Biochemist: The target is a plasmid stabilization system protein from Pedobacter: MEYDAVFSSHVKDELQESYDWYEGKQLGLGERFLTIIERAVSTICRHPAAFSIKLNKFREYPVPKFLYVIIYEIVPDKGGVYILHVFNTYLNPKKK

The starting binder is a nanobody: QVQLQESGGGLEQPGGSLRLSCATSGVNFVILPMGWYRQAPGKQRELVATFINRRIPKYADFVEGRFTISRDNAKNTVYLQMNGLRPEDTAVYYCHARVLELSNWRFVDYWGQGTQVTVSS

Computed backbone of the complex, before any changes:
Amino acid sequence: MEYDAVFSSHVKDELQESYDWYEGKQLGLGERFLTIIERAVSTICRHPAAFSIKLNKFREYPVPKFLYVIIYEIVPDKGGVYILHVFNTYLNPKKK
Amino acid sequence: QVQLQESGGGLEQPGGSLRLSCATSGVNFVILPMGWYRQAPGKQRELVATFINRRIPKYADFVEGRFTISRDNAKNTVYLQMNGLRPEDTAVYYCHARVLELSNWRFVDYWGQGTQVTVSS
Repeated sequence: MEYDAVFSSHVKDELQESYDWYEGKQLGLGERFLTIIERAVSTICRHPAAFSIKLNKFREYPVPKFLYVIIYEIVPDKGGVYILHVFNTYLNPKKK
Repeated sequence: QVQLQESGGGLEQPGGSLRLSCATSGVNFVILPMGWYRQAPGKQRELVATFINRRIPKYADFVEGRFTISRDNAKNTVYLQMNGLRPEDTAVYYCHARVLELSNWRFVDYWGQGTQVTVSS
């Protein structure tokens, strides 16, 4: 059973900022970053309960290649996952 | 909805100046990559100036230091200061924003209606 992803307004802004930052460092790196995040979200949607709850209802999916974490919760009534944040773990360690 | 509205175009003499403005709504302006394009009659739309990573400007070669792109985050507005105007600068100038849409993981280009700049020969 594959769930649908719903994104907070934070995630759109966070991904656009991260994309621009990586693309400014090296042409094509922002595209690689987005591809990796897109794949991670797809994996969450296929296996939403694969990671345990860390705080309240929130789960963390690690994205180690870029040192990011995806914060999400499962919304079973809608058959969906709510993607709350995509954080750089180096810059935001206490939000883990 | 994303809305972009240009203003500040008009008729000017060679060597003159104009300042174009683009007011935005429906987006988080601070993080948004924005720029200016132009289209002369019978020609394709071409880049004039854009922000590479929202802060660092990049200009087309034909600008030759004559135009300056800037932004005012408090007013959600991007500007194009045009100095040393030439007849070949005559075109409709479009404000542009590129927004990531997460429904399909694609960037979507948004355009204003355009503002006419005419430089007399």

Which site are we considering?

Structural biologist: A mostly helical surface, with hydrophobic target residues such as Phe7, Leu15, Tyr19 and Leu34 among acidic ones such as Glu17, Asp20 and Glu31. Numbering is sequential along each chain, not by an antibody scheme. All structures and binding effects here are computed, not measured. Each mutant is built on the best design so far, the template.

Biochemist: The starting nanobody has no reliable pose, so no contacts can be assigned. Is its interaction with the target likely to be reinforced by Glu101→Asp/Leu102→Ile in CDR3?

Structural biologist: Yes, likely reinforced, and this becomes the template. Ile102 rests against target Phe7, while Asp101 makes no steady contact. Hydrophobic packing may help seat the loop, but neither substitution can be credited alone.

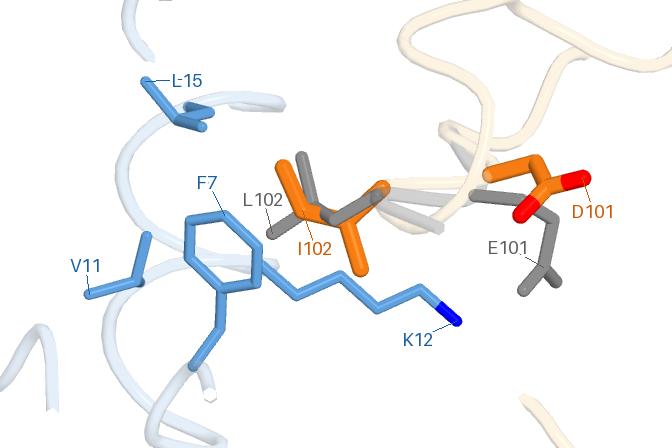
Glu101→Asp/Leu102→Ile, with old side chains gray, new ones orange, and target Phe7, Val11, Lys12 and Leu15 blue. In every panel, a dashed line is a polar contact in that particular model; the discussion ignores those that don't recur across predictions.

Biochemist: In CDR1, Asn28 hydrogen-bonds to target Asp13. Does Asn28→Pro compromise binding relative to the template?

Structural biologist: Yes, it compromises predicted binding, and the nanobody can no longer be placed with confidence. Proline lacks asparagine's hydrogen-bond donors and restricts the backbone, which may distort the loop.

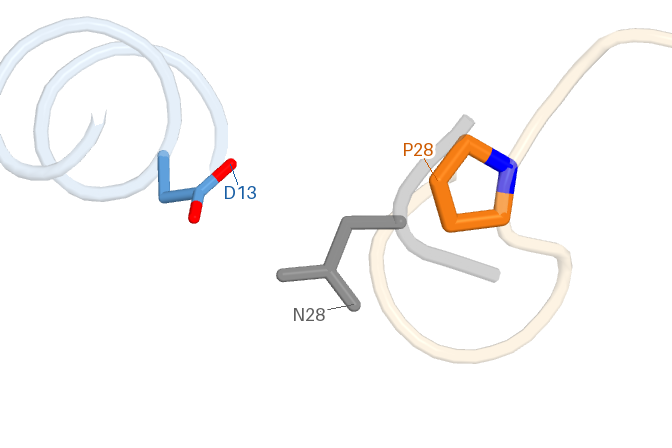
Asn28→Pro beside target Asp13.

Biochemist: Binder Pro33 lies against target Asp20. Binder Leu100 touches target Leu15 and Leu34, with a backbone hydrogen bond to Gln16. Does Pro33→Leu/Leu100→Asp retain, exceed or fall short of the template's binding?

Structural biologist: It falls far short in the prediction, with no dependable pose. Putting a carboxylate against two leucines is probably costly, though replacing the proline could also unsettle CDR1.

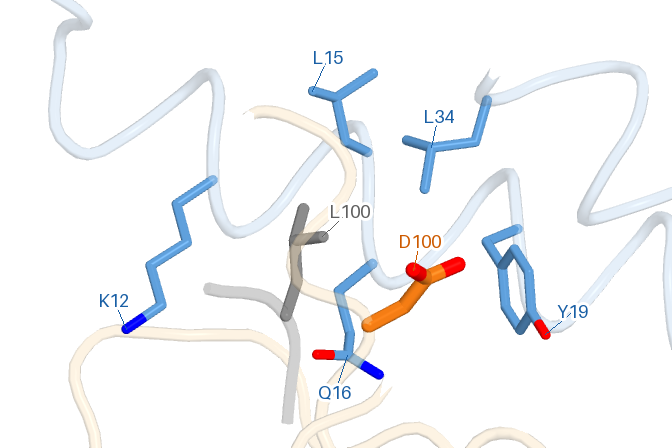
Leu100→Asp, overlaid on the template's pose, with target Leu15, Gln16 and Leu34.

Biochemist: In CDR2, Asn53 grazes target Asp20 and Gly24. In CDR3, Arg98 forms a salt bridge with target Glu31 and hydrogen-bonds to Tyr19 and, through its backbone, Gln16. Is binding gained or reduced with Asn53→Leu/Arg98→Trp?

Structural biologist: Greatly reduced, as modelled, and no convincing pose remains. Tryptophan cannot replace arginine's charge pairing, a plausible cause, but the leucine may contribute too.

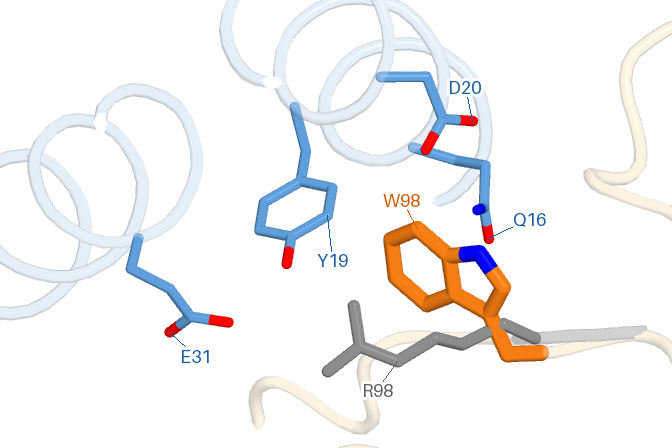
Arg98→Trp, overlaid on the template's pose, with target Gln16, Tyr19 and Glu31.

Biochemist: The template still has Asn28, bonded to target Asp13. Is the interaction likely to be reinforced by Asn28→Glu?

Structural biologist: Yes, likely greatly reinforced, and this becomes the template. Glu28 only brushes target Lys12, but the pose shifts. Binder Ile31 trades packing against target Asp13, Gln16 and Glu17 for a backbone hydrogen bond to Gln16, while binder Val30 and Leu32 settle onto target Gln16 and Tyr19, respectively. The benefit seems to come from reseating CDR1 more than from glutamate's own contact.

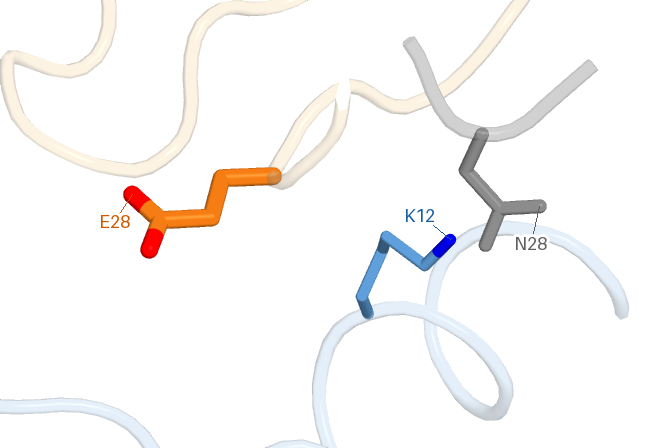
Asn28→Glu near target Lys12, with the previous binder overlaid on the new pose.

Biochemist: Binder Asn53 now sits against target Tyr19 and Asp20, hydrogen-bonding to the latter's backbone. Does Asn53→Ile compromise binding?

Structural biologist: Yes, severely, by the prediction. Ile53 touches target Glu23 instead. Binder Ile52 and Arg54 lose their backbone hydrogen bonds, and binder Ile56 leaves target Gly24. The small polar amide apparently holds much of CDR2 in register.

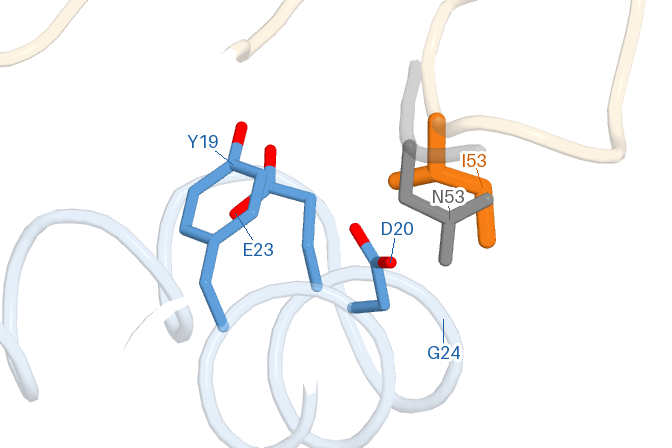
Asn53→Ile with target Tyr19, Asp20, Glu23 and Gly24.

Biochemist: In CDR3, Phe107 leans on target Glu31 and Leu34. Does Phe107→Ile retain, exceed or fall short of the template's binding?

Structural biologist: It roughly retains the predicted binding, and the template keeps phenylalanine. Ile107 only skims target Glu31, suggesting that the ring's packing is not essential.

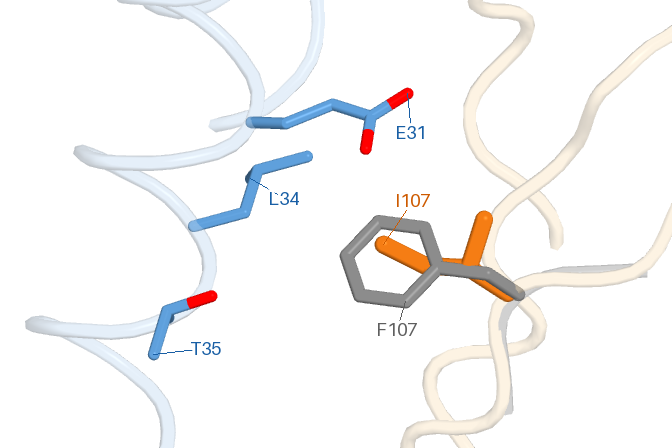
Phe107→Ile with target Glu31, Leu34 and Thr35.

Biochemist: Binder Arg54 packs against target Gln16 and Asp20, forms salt bridges with Glu17 and Asp20, and bonds to Asp20 through its own backbone. Is binding gained or reduced with Arg54→Pro?

Structural biologist: Predicted binding is sharply reduced. Pro54 keeps only the packing against target Asp20, and binder Ile52 loses its backbone bond to target Tyr19. With neither a charge nor a backbone NH, proline seems poorly suited to this acidic patch.

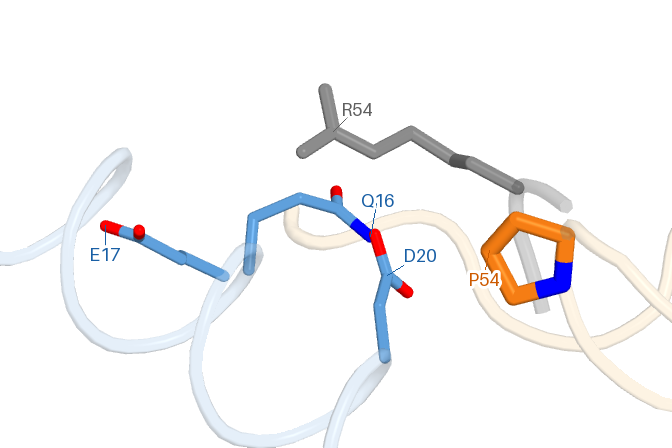
Arg54→Pro with target Gln16, Glu17 and Asp20.

Biochemist: Binder Val30 contacts target Leu15 and Gln16, and binder Phe107 contacts target Glu31 and Leu34. Is the interaction likely to be reinforced by Val30→Thr/Phe107→Tyr?

Structural biologist: No, likely undermined. Thr30 keeps only target Gln16, Tyr107 hardly reaches target Leu34, and binder Arg98 loses its salt bridge. Each substitution adds a hydroxyl near a target leucine, so either could disturb nonpolar packing.

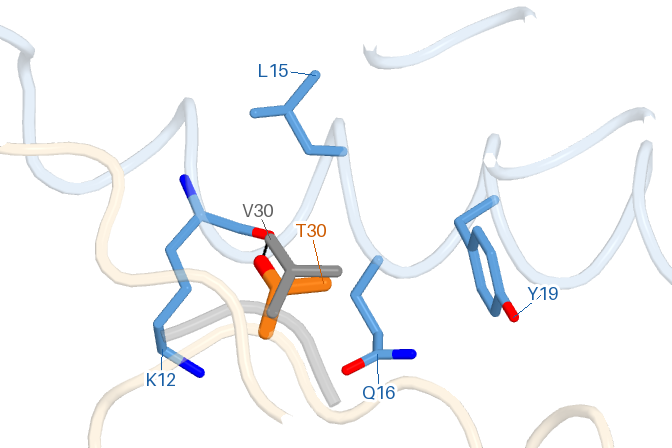
Val30→Thr with target Lys12, Leu15, Gln16 and Tyr19.

Biochemist: Binder Leu32 nestles against target Tyr19, Glu31 and Leu34. Does Leu32→Asn compromise binding?

Structural biologist: Yes, it is expected to compromise it badly, and no reliable pose emerges. Asparagine is close to leucine in size, so the likely problem is a polar amide against aromatic and aliphatic surfaces.

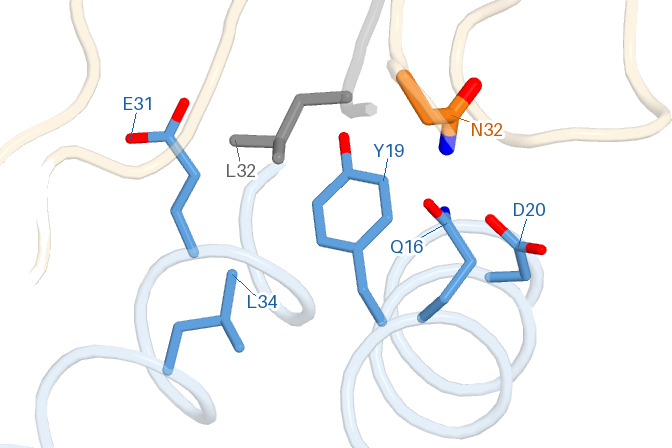
Leu32→Asn, overlaid on the template's pose, with target Tyr19, Glu31 and Leu34.

Biochemist: In CDR3, Trp105 covers target Phe7, Leu15, Ile37 and Glu38, while binder Val30 still meets target Leu15 and Gln16. Does Val30→Phe/Trp105→Gln retain, exceed or fall short of the template's binding?

Structural biologist: It is computed to fall far short. Phe30 touches target Lys12 and Leu15, and binder Ile102 loses contact with that lysine. Gln105 keeps target Glu38 and hydrogen-bonds to Ser42, but leaves the hydrophobic cluster. That loss may be responsible, although the added bulk at position 30 cannot be excluded.

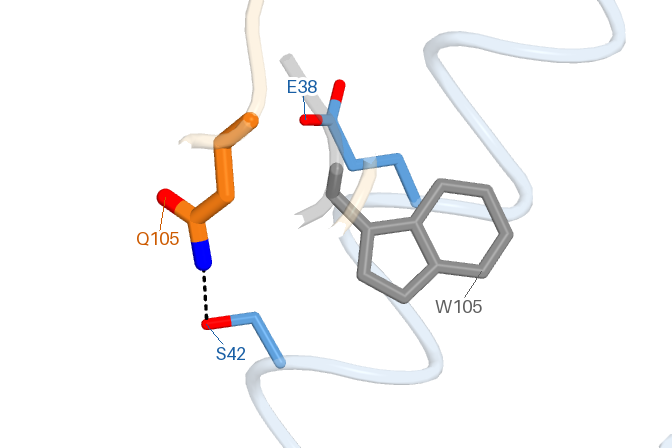
Trp105→Gln with target Glu38 and Ser42, the template overlaid on the mutant's pose.

Biochemist: Binder Ile31 engages target Gln16 through a backbone hydrogen bond. Is binding gained or reduced with Ile31→Tyr?

Structural biologist: Heavily reduced in the prediction, and the placement becomes uncertain. The contacts don't explain this, since tyrosine has the same backbone. Perhaps the loop cannot accommodate the ring.

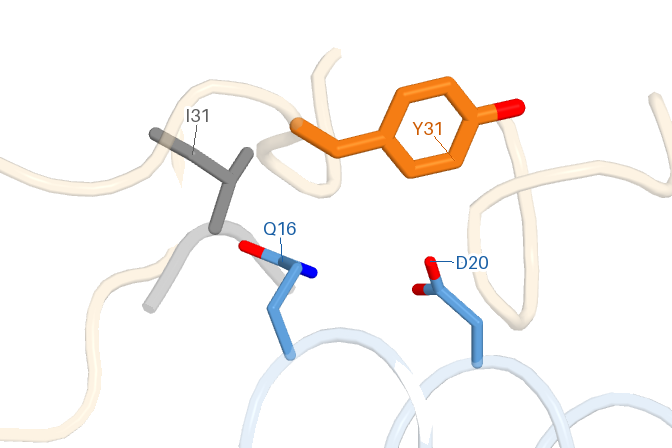
Ile31→Tyr, overlaid on the template's pose, with target Gln16 and Asp20.

Biochemist: Binder Glu28 just reaches target Lys12, and binder Arg54 pairs with target Glu17 and Asp20. Is the interaction likely to be reinforced by Glu28→Asp/Arg54→Val?

Structural biologist: No, likely undermined. Asp28 still grazes the lysine, while Val54 touches target Asp20 without any salt bridge. Binder Asn53 moves from target Asp20 to Glu23, and binder Ile52 loses its backbone bond. Lost charge pairing is a reasonable explanation, though the substitutions aren't separated.

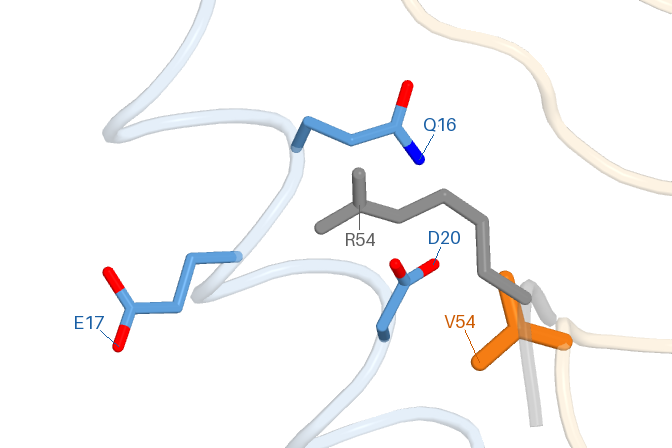
Arg54→Val with target Gln16, Glu17 and Asp20.

Biochemist: Binder Pro33 now makes only glancing contact with target Tyr19. Does Pro33→Val compromise binding?

Structural biologist: No, predicted binding about matches that of the template, which stays. Val33 makes the same light contact, and binder Trp105 gains a hydrogen bond to the backbone of target Leu34. Proline's rigidity appears dispensable here.

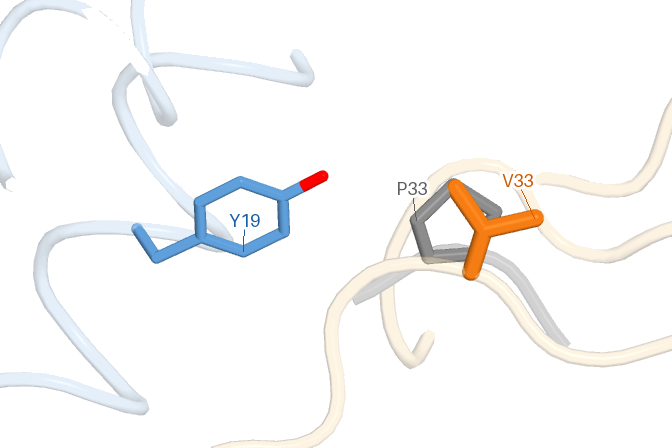
Pro33→Val beside target Tyr19.

Biochemist: Back to binder Arg54, which bridges target Glu17 and Asp20. Does Arg54→Lys retain, exceed or fall short of the template's binding?

Structural biologist: It falls far short, as modelled. Lys54 keeps the salt bridge to target Glu17 but loses the contacts with Gln16 and Asp20. Positive charge alone seems insufficient: arginine's broad guanidinium can engage neighbouring carboxylates together more readily than lysine's amine.

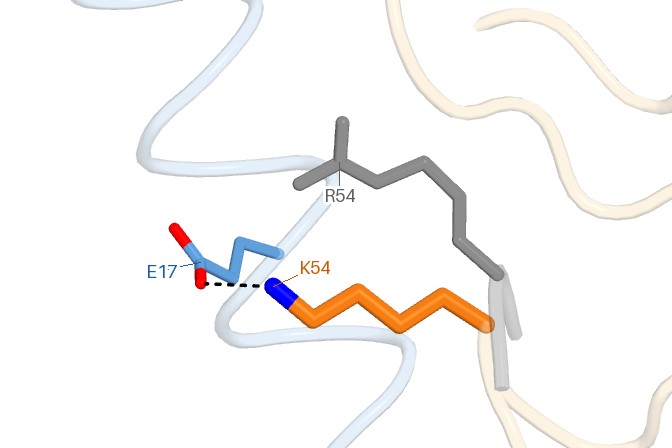
Arg54→Lys near target Glu17, with the template overlaid on the mutant's pose.

Biochemist: Binder Trp105 still lies across target Phe7, Leu15, Ile37 and Glu38. Is binding gained or reduced with Trp105→Tyr?

Structural biologist: Gained, according to the prediction, and this becomes the template. Tyr105 keeps those partners, adds packing against target Leu34 and hydrogen-bonds to its backbone. The smaller ring probably fits the patch more closely while offering a hydroxyl to the helix.

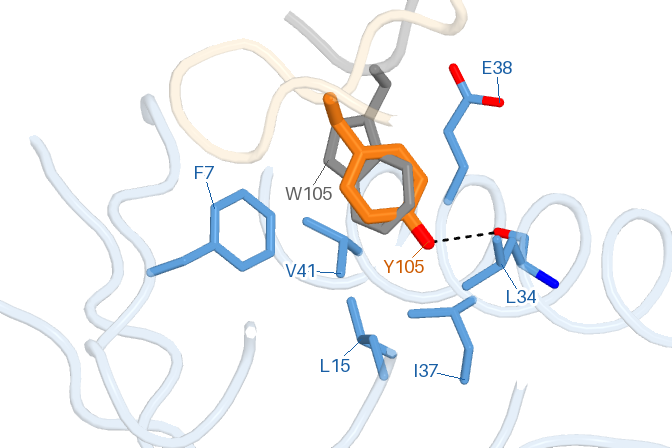
Trp105→Tyr with target Phe7, Leu15, Leu34, Ile37 and Glu38.

Biochemist: With binder Tyr105 in that patch and binder Ile31 bonded to target Gln16, is the interaction likely to be reinforced by Ile31→Met/Tyr105→Lys?

Structural biologist: No, likely severely undermined, leaving no trustworthy pose. Lysine would bring a charge among hydrophobic residues, but position 31 has also been sensitive, so both may matter.

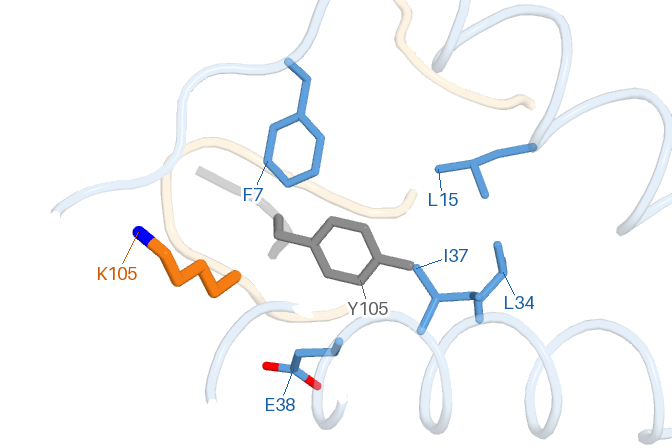
Tyr105→Lys, overlaid on the template's pose, with target Phe7, Leu15, Leu34 and Ile37.

Biochemist: Binder Ile52 touches target Glu23 and Leu27, and its backbone hydrogen-bonds to Tyr19. Does Ile52→Val compromise binding?

Structural biologist: No, it roughly matches in the prediction, and the template keeps isoleucine. Val52 preserves those contacts, so the extra carbon seems to add little. Elsewhere, binder Asn53 picks up target Glu23, while binder Tyr105 loses target Leu15.

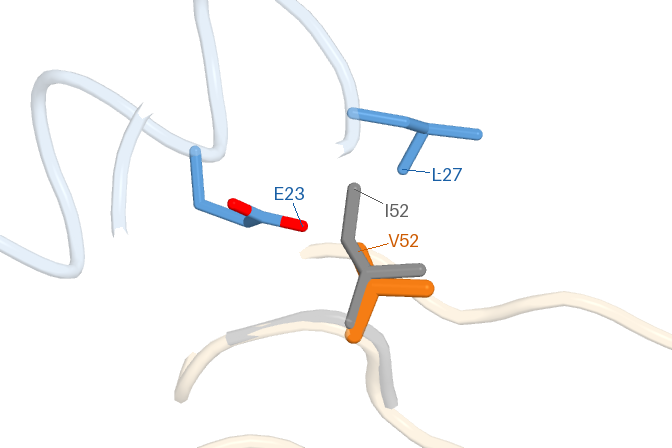
Ile52→Val with target Glu23 and Leu27.

Biochemist: Binder Asn53 rests on target Tyr19 and Asp20, bonding to the latter's backbone. Does Asn53→Asp retain, exceed or fall short of the template's binding?

Structural biologist: It is predicted to fall far short. Asp53 keeps the packing but loses the hydrogen bond and puts a negative charge beside target Asp20. Binder Arg54 also loses its salt bridge to target Glu17. Since the shape hardly changes, repulsion and the missing donor are the likely causes.

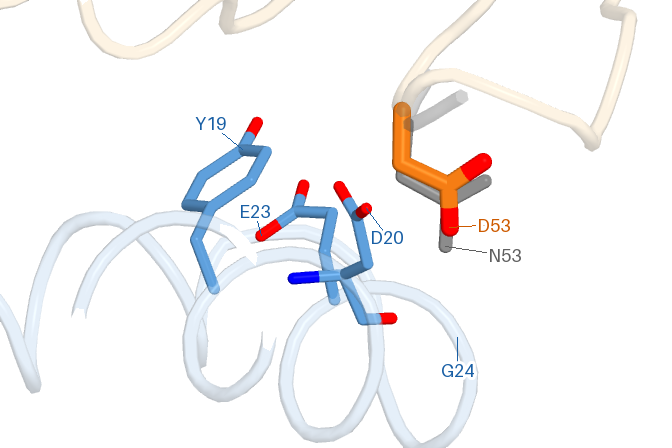
Asn53→Asp with target Tyr19, Asp20, Glu23 and Gly24.

Biochemist: Which design is best overall?

Structural biologist: The one carrying Asn28→Glu/Glu101→Asp/Leu102→Ile/Trp105→Tyr. Its predicted binding is far better than the starting nanobody's, though confidence in the modelled interface is only moderate. Its sequence is: QVQLQESGGGLEQPGGSLRLSCATSGVEFVILPMGWYRQAPGKQRELVATFINRRIPKYADFVEGRFTISRDNAKNTVYLQMNGLRPEDTAVYYCHARVLDISNYRFVDYWGQGTQVTVSS

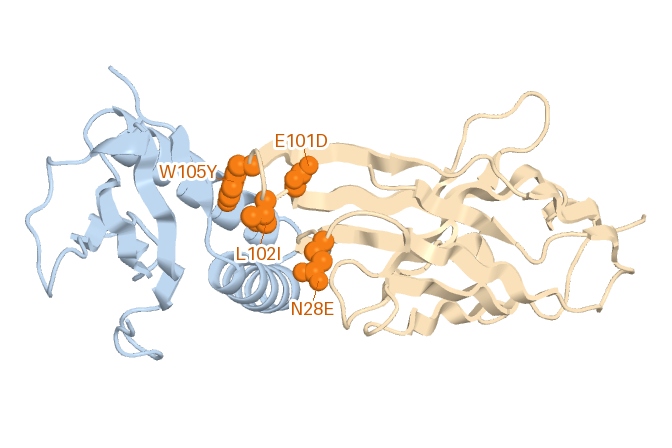
The final complex, with the target pale blue, the binder pale orange and side chains that differ from the start as orange spheres.

Biochemist: So what does this target want from a binder?

Structural biologist: The predictions favor hydrophobic cover for the target's Phe7, Leu15, Tyr19 and Leu34. On the binder, that means an aromatic at 105, preferably tyrosine, and leucine at 32, supported by Val30, Leu100 and Ile102. For the target's acidic residues, they favor precise polar partners: binder Arg54 spanning target Glu17 and Asp20, neutral Asn53 bonding to the target backbone, and binder Arg98 pairing with target Glu31. In CDR1, Glu28 and Ile31 are preferred, perhaps for how they seat the loop.

Binder positions 33, 52 and 107 tolerate modest aliphatic replacements without predicted gain. The things to avoid are proline at 28 or 54, lysine at 54, an acid or isoleucine at 53, a large ring at 31, and charged or amide side chains in place of those covering the hydrophobic patch.